The target is a nucleic acid-binding protein from Eubacteriales, and the sequence here may be just one domain of it. The site is mostly helical, with nonpolar side chains bordered by charged ones.

Target sequence: MIVISDTTPILSLLKAGRLDLLQKLYESVIIPEAVYDELTINPLFKNERDKISGCPFLKVEKTENLKSVRILRDVTGLDAGESEALIIYDEKQADLLLIDEHKERSVAKRMSVEYIGTLGIFMLAYDKKILSTEEIEKCLNILLNKNIRLSRRLCNKVLCYVGSDKTI

The starting design is an 81-residue minibinder: QSDEEEDEKWFELFLNIALQIVADFIEGAEEGEEFDEEEFEWVEEMFDNAWKVGEEYGVNTDYLRELLQFLRDKYRRAKRQ

Predicted starting complex, target first:
């Protein structure tokens, strides 16, 4: 199984303390060079940098089609990491792309890319008995306090799915 | 395949994706769906980018310009309703 991730799912899992889920679910995950650079060079991610650079199950890949990446960015306005992820998905004939951002999901859908986000990873971990209901409640609470990109409606859908009686 | 021919194929693919996104927003707006300002700004950005990219990659943009202007006008009318 070939799995590729954009920046946001990596950051979300790191902030929840559960980056290990990627290894448990997929053994290894490819990240584009632009995503790796963003996570390791950007001072906003200073605390995350060492965990990313030392992570044995994150594999950095370069696209060989820089022109198609540039064209995709120019037409859609997606950033470098988002565009590299979509092009590498095609180059590798990947099985899954991990993305949370609305713009990238809209493009991925129309490219017939199979994708899930951070919340989908939690639901899958629940189904595989890697995470309990209580652990998922904790992860969602941590993310809502640290990363505000998750909609309250979608979080409540996940809580319902995993058998929680809580709402957010 | 020449570099120019490959560039034209990638441009056409991604332009068609952008047009599908715009068409879906217009359909939603005509059906009374709410949309946020970030999505509207993104659609406008794709129009501006398509012209610039078409010139850079040597693609005939005259037809595309007319189509994009038509979709933009329709989108703005749907937003006002």
């Amino acid at each position: 199984m070939i799995v590729i991730s954009d920046t946001t799912p990596i950051l979300s899992l790191l902030k929840a303390g559960r980056l290990d889920l990627l290894q448990k679910l997929y053994e290894s995950v490819i990240i584009p060079e632009a995503v790796y650079d963003e996570l390791t060079i950007n001072p906003l991610f200073k605390n995350e940098r060492d965990k990313i650079s030392g992570c044995p199950f994150l594999k950095v890949e370069k696209t060989e089609n820089l022109k198609s990446v540039r064209i995709l960015r120019d037409v859609t306005g997606l950033d470098a990491g988002e565009s590299e992820a979509l092009i590498i998905y095609d180059e590798k004939q990947a099985d899954l792309l991990l993305i949370d951002e609305h713009k990238e999901r809209s493009v991925a859908k129309r490219m017939s890319v199979e994708y899930i986000g951070t919340l989908g990873i939690f639901m899958l971990a629940y189904d595989k008995k890697i995470l309990s209901t209580e652990e998922i409640e904790k992860c969602l609470n941590i993310l809502l306090n640290k990363n505000i990109r998750l909609s309250r409606r979608l979080c409540n859908k996940v809580l319902c799915y995993v058998g929680s009686d809580k709402t957010i | 395949q020449s570099d120019e021919e490959e560039d034209e194929k990638w441009f056409e693919l991604f332009l068609n994706i952008a047009l599908q996104i715009v068409a879906d927003f217009i359909e939603g707006a005509e059906e009374g769906e709410e949309f946020d300002e970030e999505e509207f700004e993104w659609v406008e950005e794709m129009f501006d980018n398509a012209w610039k990219v078409g010139e850079e990659y040597g693609v005939n943009t005259d037809y595309l310009r007319e189509l994009l202007q038509f979709l933009r006008d329709k989108y703005r009318r749907a937003k006002r309703q």

One stretch of the target's site runs from Asn65 to Gly77 and includes Ile71, Leu72 and Val75. Another runs from His102 to Met111 and includes Val107 and Arg110, while Ile87 and Asp90 complete the site. The binder meets this surface with its first two helices. The structures are computer models, so every effect on binding described here is a prediction rather than a measurement.

## Trial 1: F14W/M46N

With F14W/M46N, computed binding goes down sharply from the starting design. In the binder's first helix, Phe14 lies against the target's Ser68, Ile71, Leu72 and Val75, and in its second, Met46 rests on the target's Thr76. The variant has no reliably predicted position on the target. Tryptophan may be too bulky for its spot and asparagine too short and polar, but their effects cannot be separated. The starting design remains the running best.

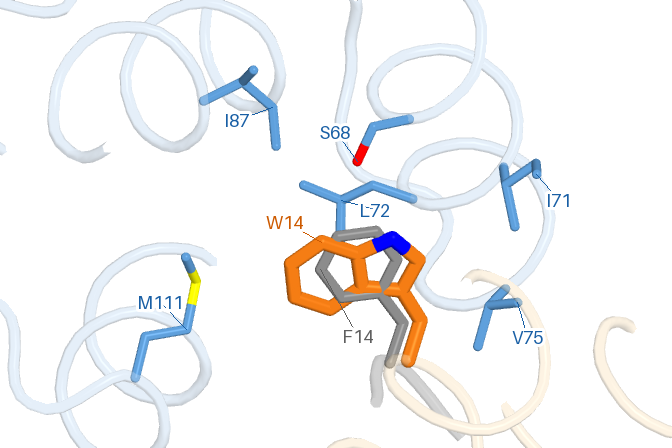
F14W beside the target's Ile71, Leu72 and Val75, with the old side chain gray, the new one orange and target residues blue. Only one of the repeated predictions is pictured each time, with dashes for its possible hydrogen bonds; the discussion ignores those that don't recur across predictions.

## Trial 2: D7N/W42F

Computed binding goes up with D7N/W42F. The binder's Asp7 forms a salt bridge with the target's Lys67, whereas Asn7 leans on Ile71. In the second helix, Phe42 gives up tryptophan's hydrogen bond to the target's Thr76 backbone but still meets Lys103, Ser106 and Val107.

Elsewhere, the binder's Glu45 gains a salt bridge to Lys103 and its Tyr57 reaches Asp74, while its Ile17 leaves Arg110 and its Val53 leaves Asp74. The smaller ring may let the second helix settle more favorably, though either edit could be responsible. Both are carried forward in the new running best.

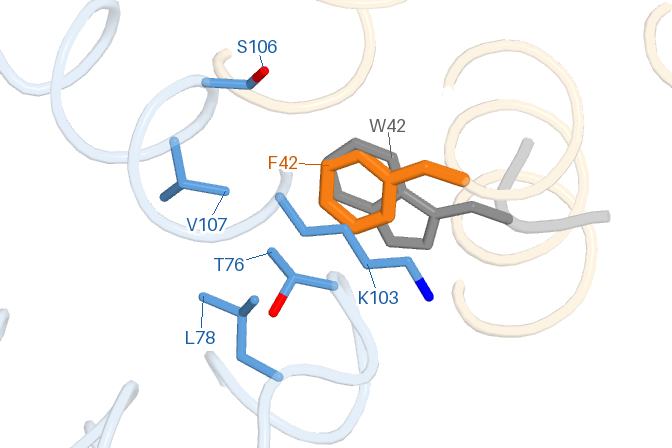
W42F with the target's Thr76, Lys103, Ser106 and Val107.

## Trial 3: F14R/E56A

F14R/E56A sends computed binding far down, and the running best stays. The edits take the binder's Phe14 ring off the target's Ile71, Leu72 and Val75, and remove its Glu56, which pairs with the target's Arg70 but also sits near the like-charged Asp74. No dependable complex emerges. Burying arginine's charge among nonpolar side chains is a likely cost, and the lost salt bridge may add to it.

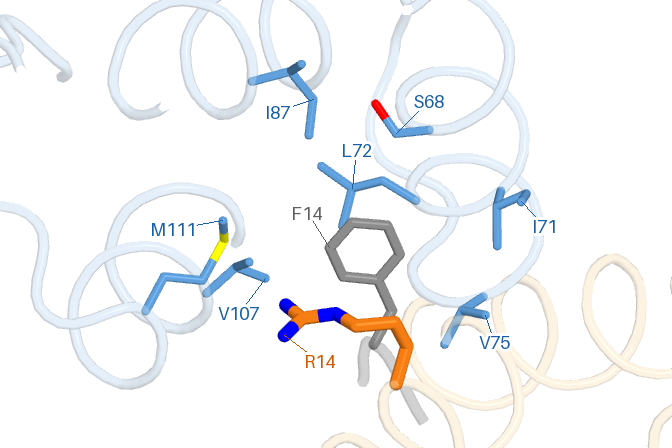
F14R, overlaid on the earlier design's pose, near the target's Ile71, Leu72 and Val75.

## Trial 4: L13R/I17V

After L13R/I17V, computed binding goes up. Both positions are in the binder's first helix. Leu13 has no lasting contact with the target, but Arg13 forms a salt bridge with the target's Asp90. Ile17 touches only the target's Met111, while the smaller Val17 meets Val107, Arg110 and Met111. A new charge pair and a closer fit could each explain the gain. Both edits join D7N/W42F in the running best.

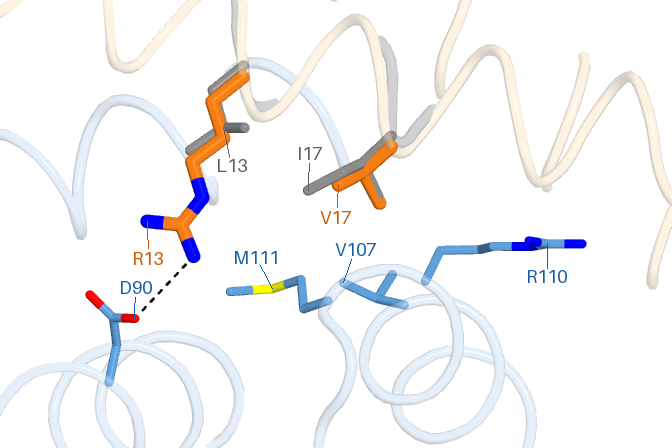
L13R/I17V with the target's Asp90, Val107, Arg110 and Met111.

## Trial 5: E39Q/Y57D

For E39Q/Y57D, computed binding goes down steeply, and neither edit is kept. In the running best, the binder's Glu39 hydrogen-bonds to the target's His102, and its Tyr57 lies on Ile71 and hydrogen-bonds to Asp74. The variant cannot be placed with confidence. Glutamine can still form hydrogen bonds, so suspicion falls more on Asp57, which lacks the ring and could bring a negative charge toward the target's Asp74.

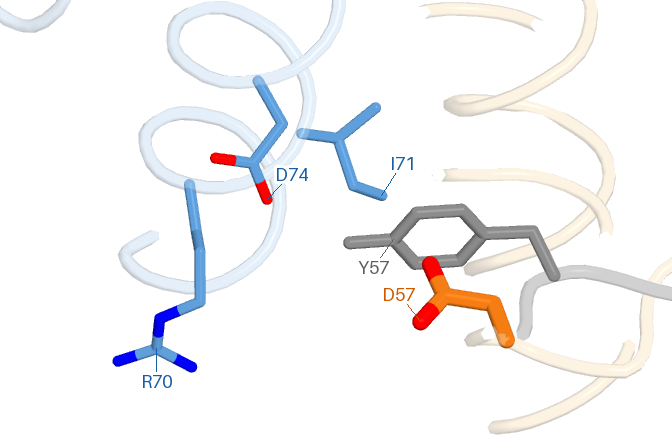
Y57D with the target's Arg70, Ile71 and Asp74.

## Trial 6: W10Y/F14A

W10Y/F14A takes computed binding down a long way, leaving the running best unchanged. The binder's Trp10 covers the target's Ser68 and Ile71, and one helical turn along, its Phe14 covers Ile71, Leu72 and Val75. Shrinking both probably removes too much nonpolar surface, although the modeled arrangement is too uncertain to show new contacts.

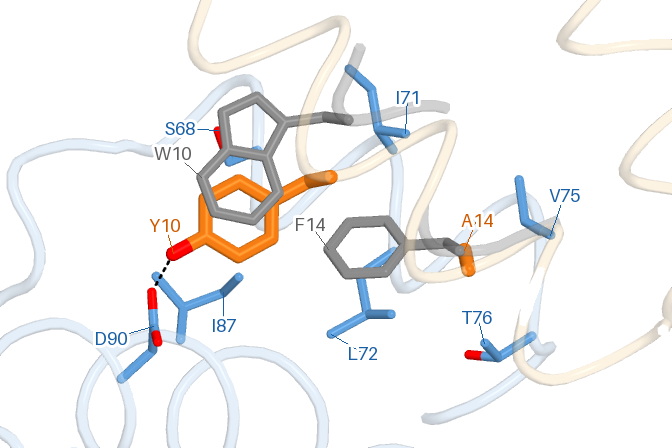
W10Y/F14A beside the target's Ser68, Ile71, Leu72 and Val75.

## Trial 7: V17Y/I21Y

Computed binding goes down heavily with V17Y/I21Y, and the pair is dropped. The binder's compact Val17 and Ile21 together fit against the target helix bearing Ser106, Val107, Arg110 and Met111. With two tyrosines there, no trustworthy binding mode appears. The rings may be too large to let the helices lie close together.

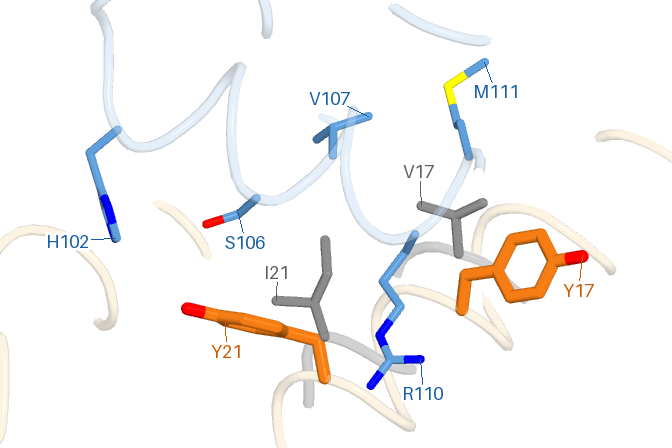
V17Y/I21Y, overlaid on the earlier design's pose, near the target's Ser106, Val107, Arg110 and Met111.

## Trial 8: W10N/F42Q

Under W10N/F42Q, computed binding goes far down, so the running best stands. The binder's Trp10 rests on the target's Ser68 and Ile71, and its Phe42 on Lys103 and Val107. Replacing both rings with polar amides plausibly loosens both stretches of the site at once, and where the variant would sit is unclear.

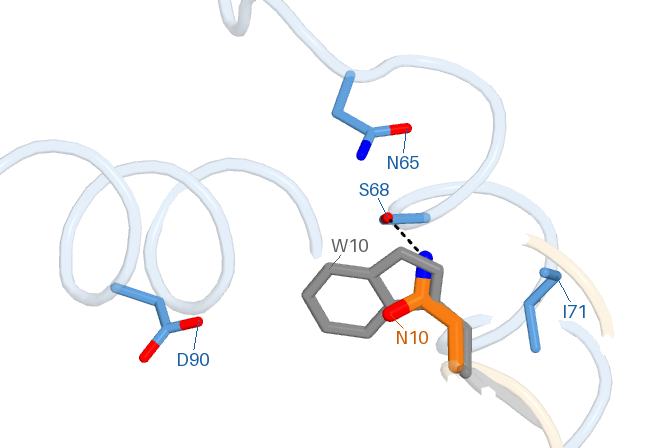
W10N with the target's Asn65, Ser68, Ile71 and Asp90.

## Trial 9: I21V/E27R

I21V/E27R brings computed binding down and is not carried forward. The binder's Val21 keeps isoleucine's contacts with the target's Ser106 and Val107 and adds Arg110. Its Glu27 has no stable partner on the target, but Arg27 puts a positive charge near Arg110. The binder also loses the hydrogen bond from its Gln20 to Arg110, along with the contacts of its Asn7 with Ile71 and its Phe11 with Val75. Charge repulsion is a reasonable explanation, though the valine may contribute.

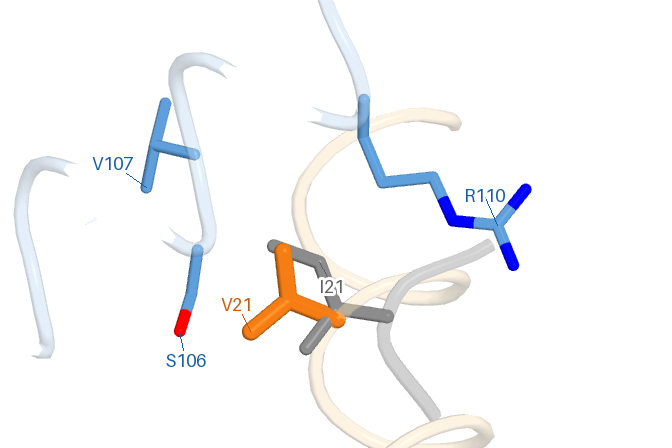
I21V with the target's Ser106, Val107 and Arg110.

## Trial 10: W10S/R13V

With W10S/R13V, computed binding goes down markedly, and the running best holds. The binder's Ser10 only grazes the target's Ser68 and Ile71, which tryptophan covers. Val13 loses arginine's salt bridge to the target's Asp90 and finds no steady replacement, and the hydrogen bond from the binder's Gln20 to Arg110 disappears too. Lost packing and lost polar contacts could both matter.

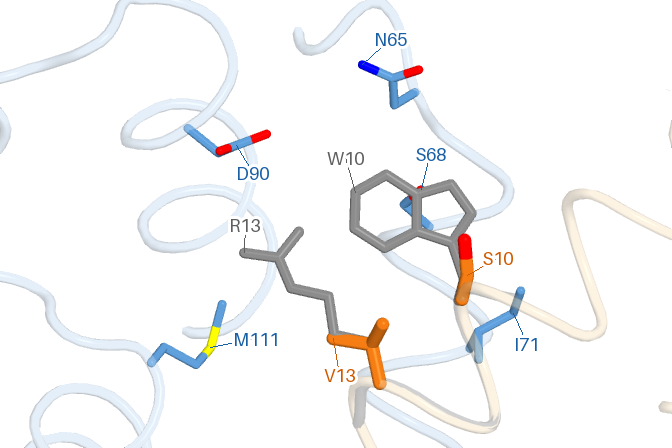
W10S/R13V beside the target's Ser68, Ile71 and Asp90.

## Trial 11: F14V/E39S

F14V/E39S drives computed binding sharply down and is set aside. The binder's Val14 still reaches the target's Leu72 and Val75 but misses Ile71, and its Ser39 only brushes His102, where glutamate makes a hydrogen bond. Its Phe42 also slips off Val107.

There are gains: the binder's Trp10 meets the target's Ile87 and hydrogen-bonds to the Ser68 backbone, and its Asn49 bonds to the Asp74 backbone. These apparently cannot make up for the two shortened side chains.

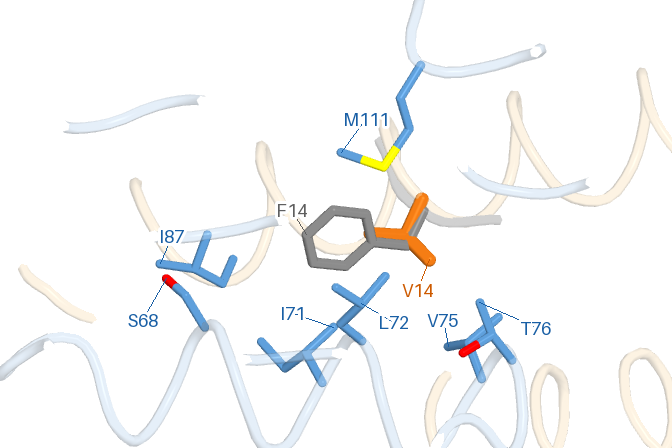
F14V with the target's Ile71, Leu72, Val75 and Ile87.

## Trial 12: F14R/M46Q

Computed binding goes down by a wide margin with F14R/M46Q, and neither edit stays. The binder's Phe14 and Met46 supply nonpolar contact with the target's Ile71, Leu72, Val75 and Thr76, and the variant yields no convincing complex. As in trial 3, arginine seems poorly suited to this patch, although it again comes with a second edit.

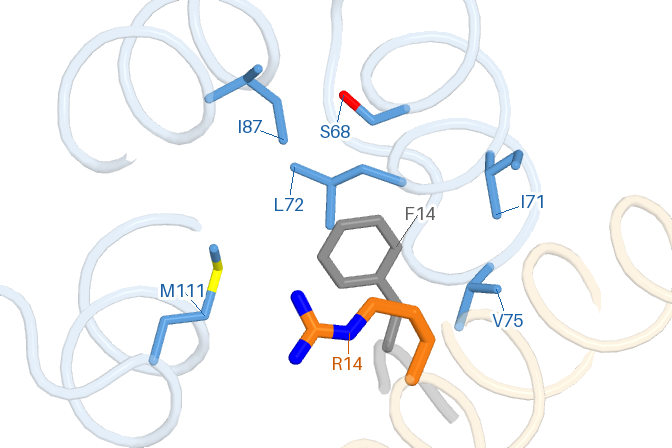
F14R, overlaid on the earlier design's pose, among the target's Ile71, Leu72, Val75 and Ile87.

## Trial 13: F14S/D24W

F14S/D24W pulls computed binding far down, with no change to the running best. Serine removes the binder's ring from the target's Ile71, Leu72 and Val75, while tryptophan cannot replace the salt bridge from the binder's Asp24 to the target's Arg110. The variant's placement is unreliable, perhaps because the first helix loses support at two separate points.

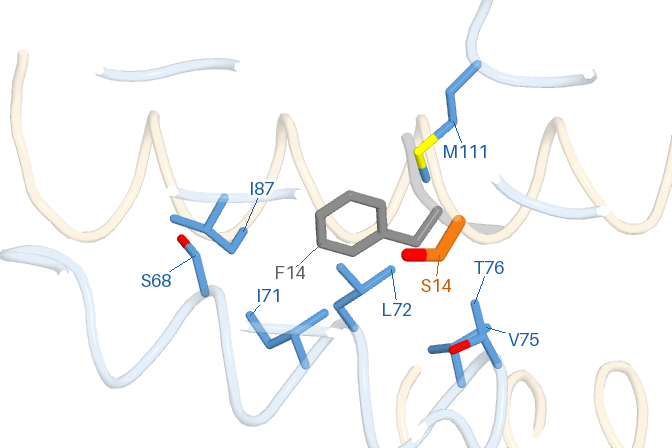
F14S beside the target's Ile71, Leu72 and Val75.

## Trial 14: L15A/F42W

After L15A/F42W, computed binding goes down steeply, and both edits are discarded. The binder's Leu15 only skims the target's Val75, and Ala15 has no persistent contact. The restored Trp42 regains the target's Ser106 and the hydrogen bond to the Thr76 backbone, and the binder's Val53 meets Asp74 and Val75. In the first helix, however, Asn7 and Phe11 leave the target's Ile71, and Val17 leaves Met111.

Together with trial 2, this suggests that phenylalanine suits position 42 better despite lacking the hydrogen bond. Neither trial isolates that edit, and Leu15 might also support the binder's own fold.

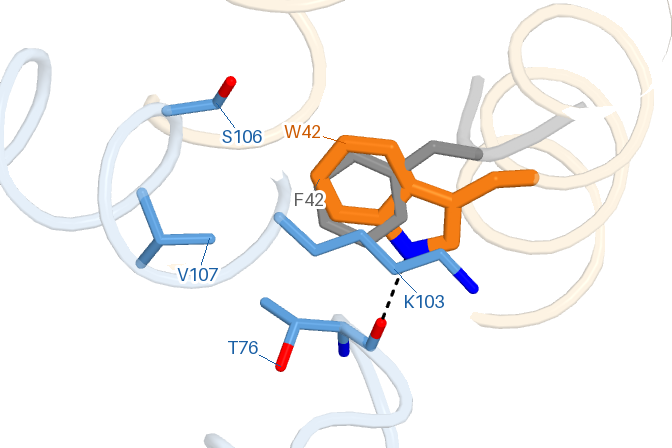
F42W with the target's Thr76, Lys103, Ser106 and Val107.

## Trial 15: Q20M/Y57L

For Q20M/Y57L, computed binding goes down, and the running best is retained. The binder's Met20 lies against the target's Arg110 without glutamine's hydrogen bond, and its Leu57 loses tyrosine's hold on Ile71 and Asp74. Its Glu56 also parts from Arg70, and its Phe42 from Val107. New contacts from the binder's Trp10, Asn49 and Val53 do not appear to compensate. One or both edited positions may prefer a side chain that can pack and hydrogen-bond at once.

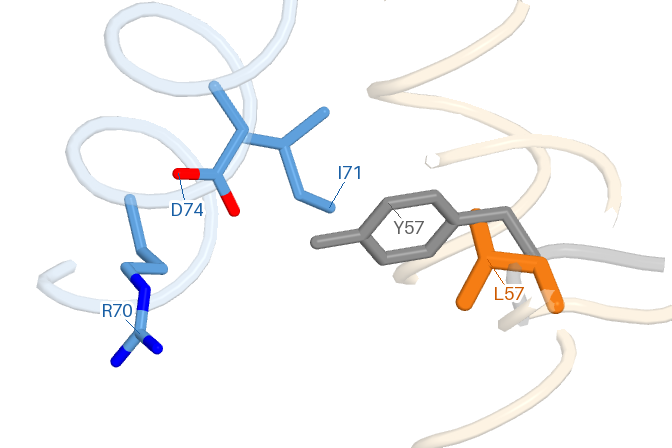
Y57L with the target's Arg70, Ile71 and Asp74.

## Trial 16: D24E/M46I

D24E/M46I sends computed binding a long way down and is not kept. The binder's Glu24 pairs with the target's Lys109 as well as Arg110, where aspartate reaches only Arg110, but its Gln20 loses the hydrogen bond to that arginine. Its Ile46 gives up methionine's contact with Thr76 and scarcely reaches Val75, while its Trp10 and Val53 gain contacts. The shorter, branched isoleucine may fit poorly, but these mixed changes do not readily explain so large a drop.

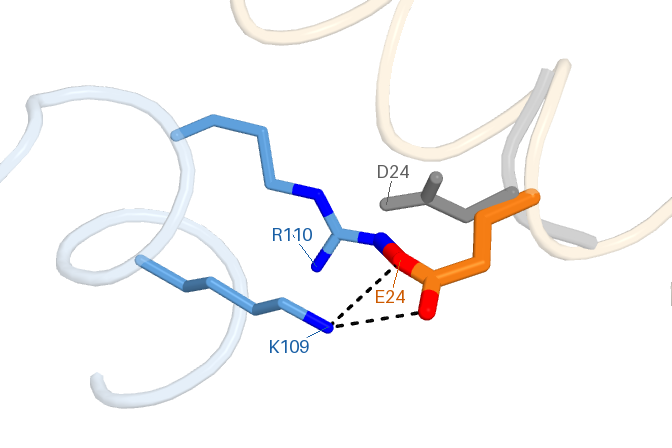
D24E with the target's Lys109 and Arg110.

## The resulting design

The best design overall comes from trial 4 and carries D7N/L13R/I17V/W42F. Its computed binding is far above that of the starting design, and its interface is predicted with confidence.

Final sequence: QSDEEENEKWFERFLNVALQIVADFIEGAEEGEEFDEEEFEFVEEMFDNAWKVGEEYGVNTDYLRELLQFLRDKYRRAKRQ

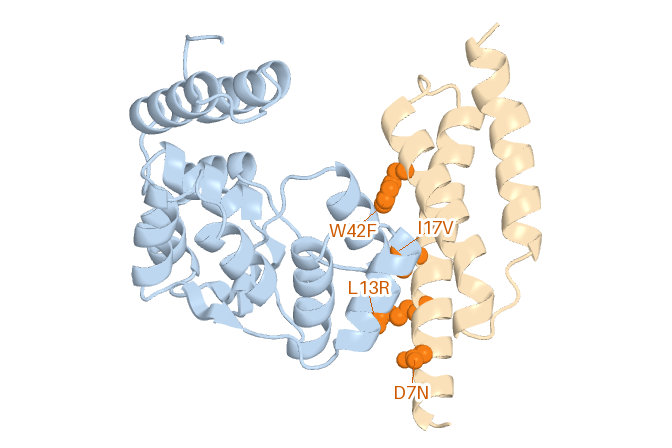
The whole final complex, with the target pale blue, the binder pale orange and the side chains that differ from the start as orange spheres.

## What this target wants from a binder

The predictions favor a nonpolar center with matched polar contacts around it, although all edits came in pairs, so single-position preferences are inferences. On the binder, Trp10, Phe11 and Phe14 cover the target's patch around Ile71, Leu72 and Val75, with Met46 alongside on Thr76. Against the target helix bearing Val107, the models favor compact aliphatic residues at binder positions 17 and 21 and phenylalanine at 42.

Around that center, the favored design pairs the binder's Asp3, Arg13, Asp24, Glu45 and Glu56 with the target's Lys67, Asp90, Arg110, Lys103 and Arg70, respectively. The binder's Gln20, Glu39 and Tyr57 add hydrogen bonds to the target's Arg110, His102 and Asp74.

The predictions argue against replacing the binder's Phe14, since computed binding goes far down in every variant that does so, whether the replacement is larger, smaller or charged. They also disfavor shrinking Trp10, replacing Met46 or Tyr57, putting large rings at both 17 and 21, and adding positive charge near the target's Arg110. An extra hydrogen bond or salt bridge does not ensure better computed binding when packing is lost elsewhere.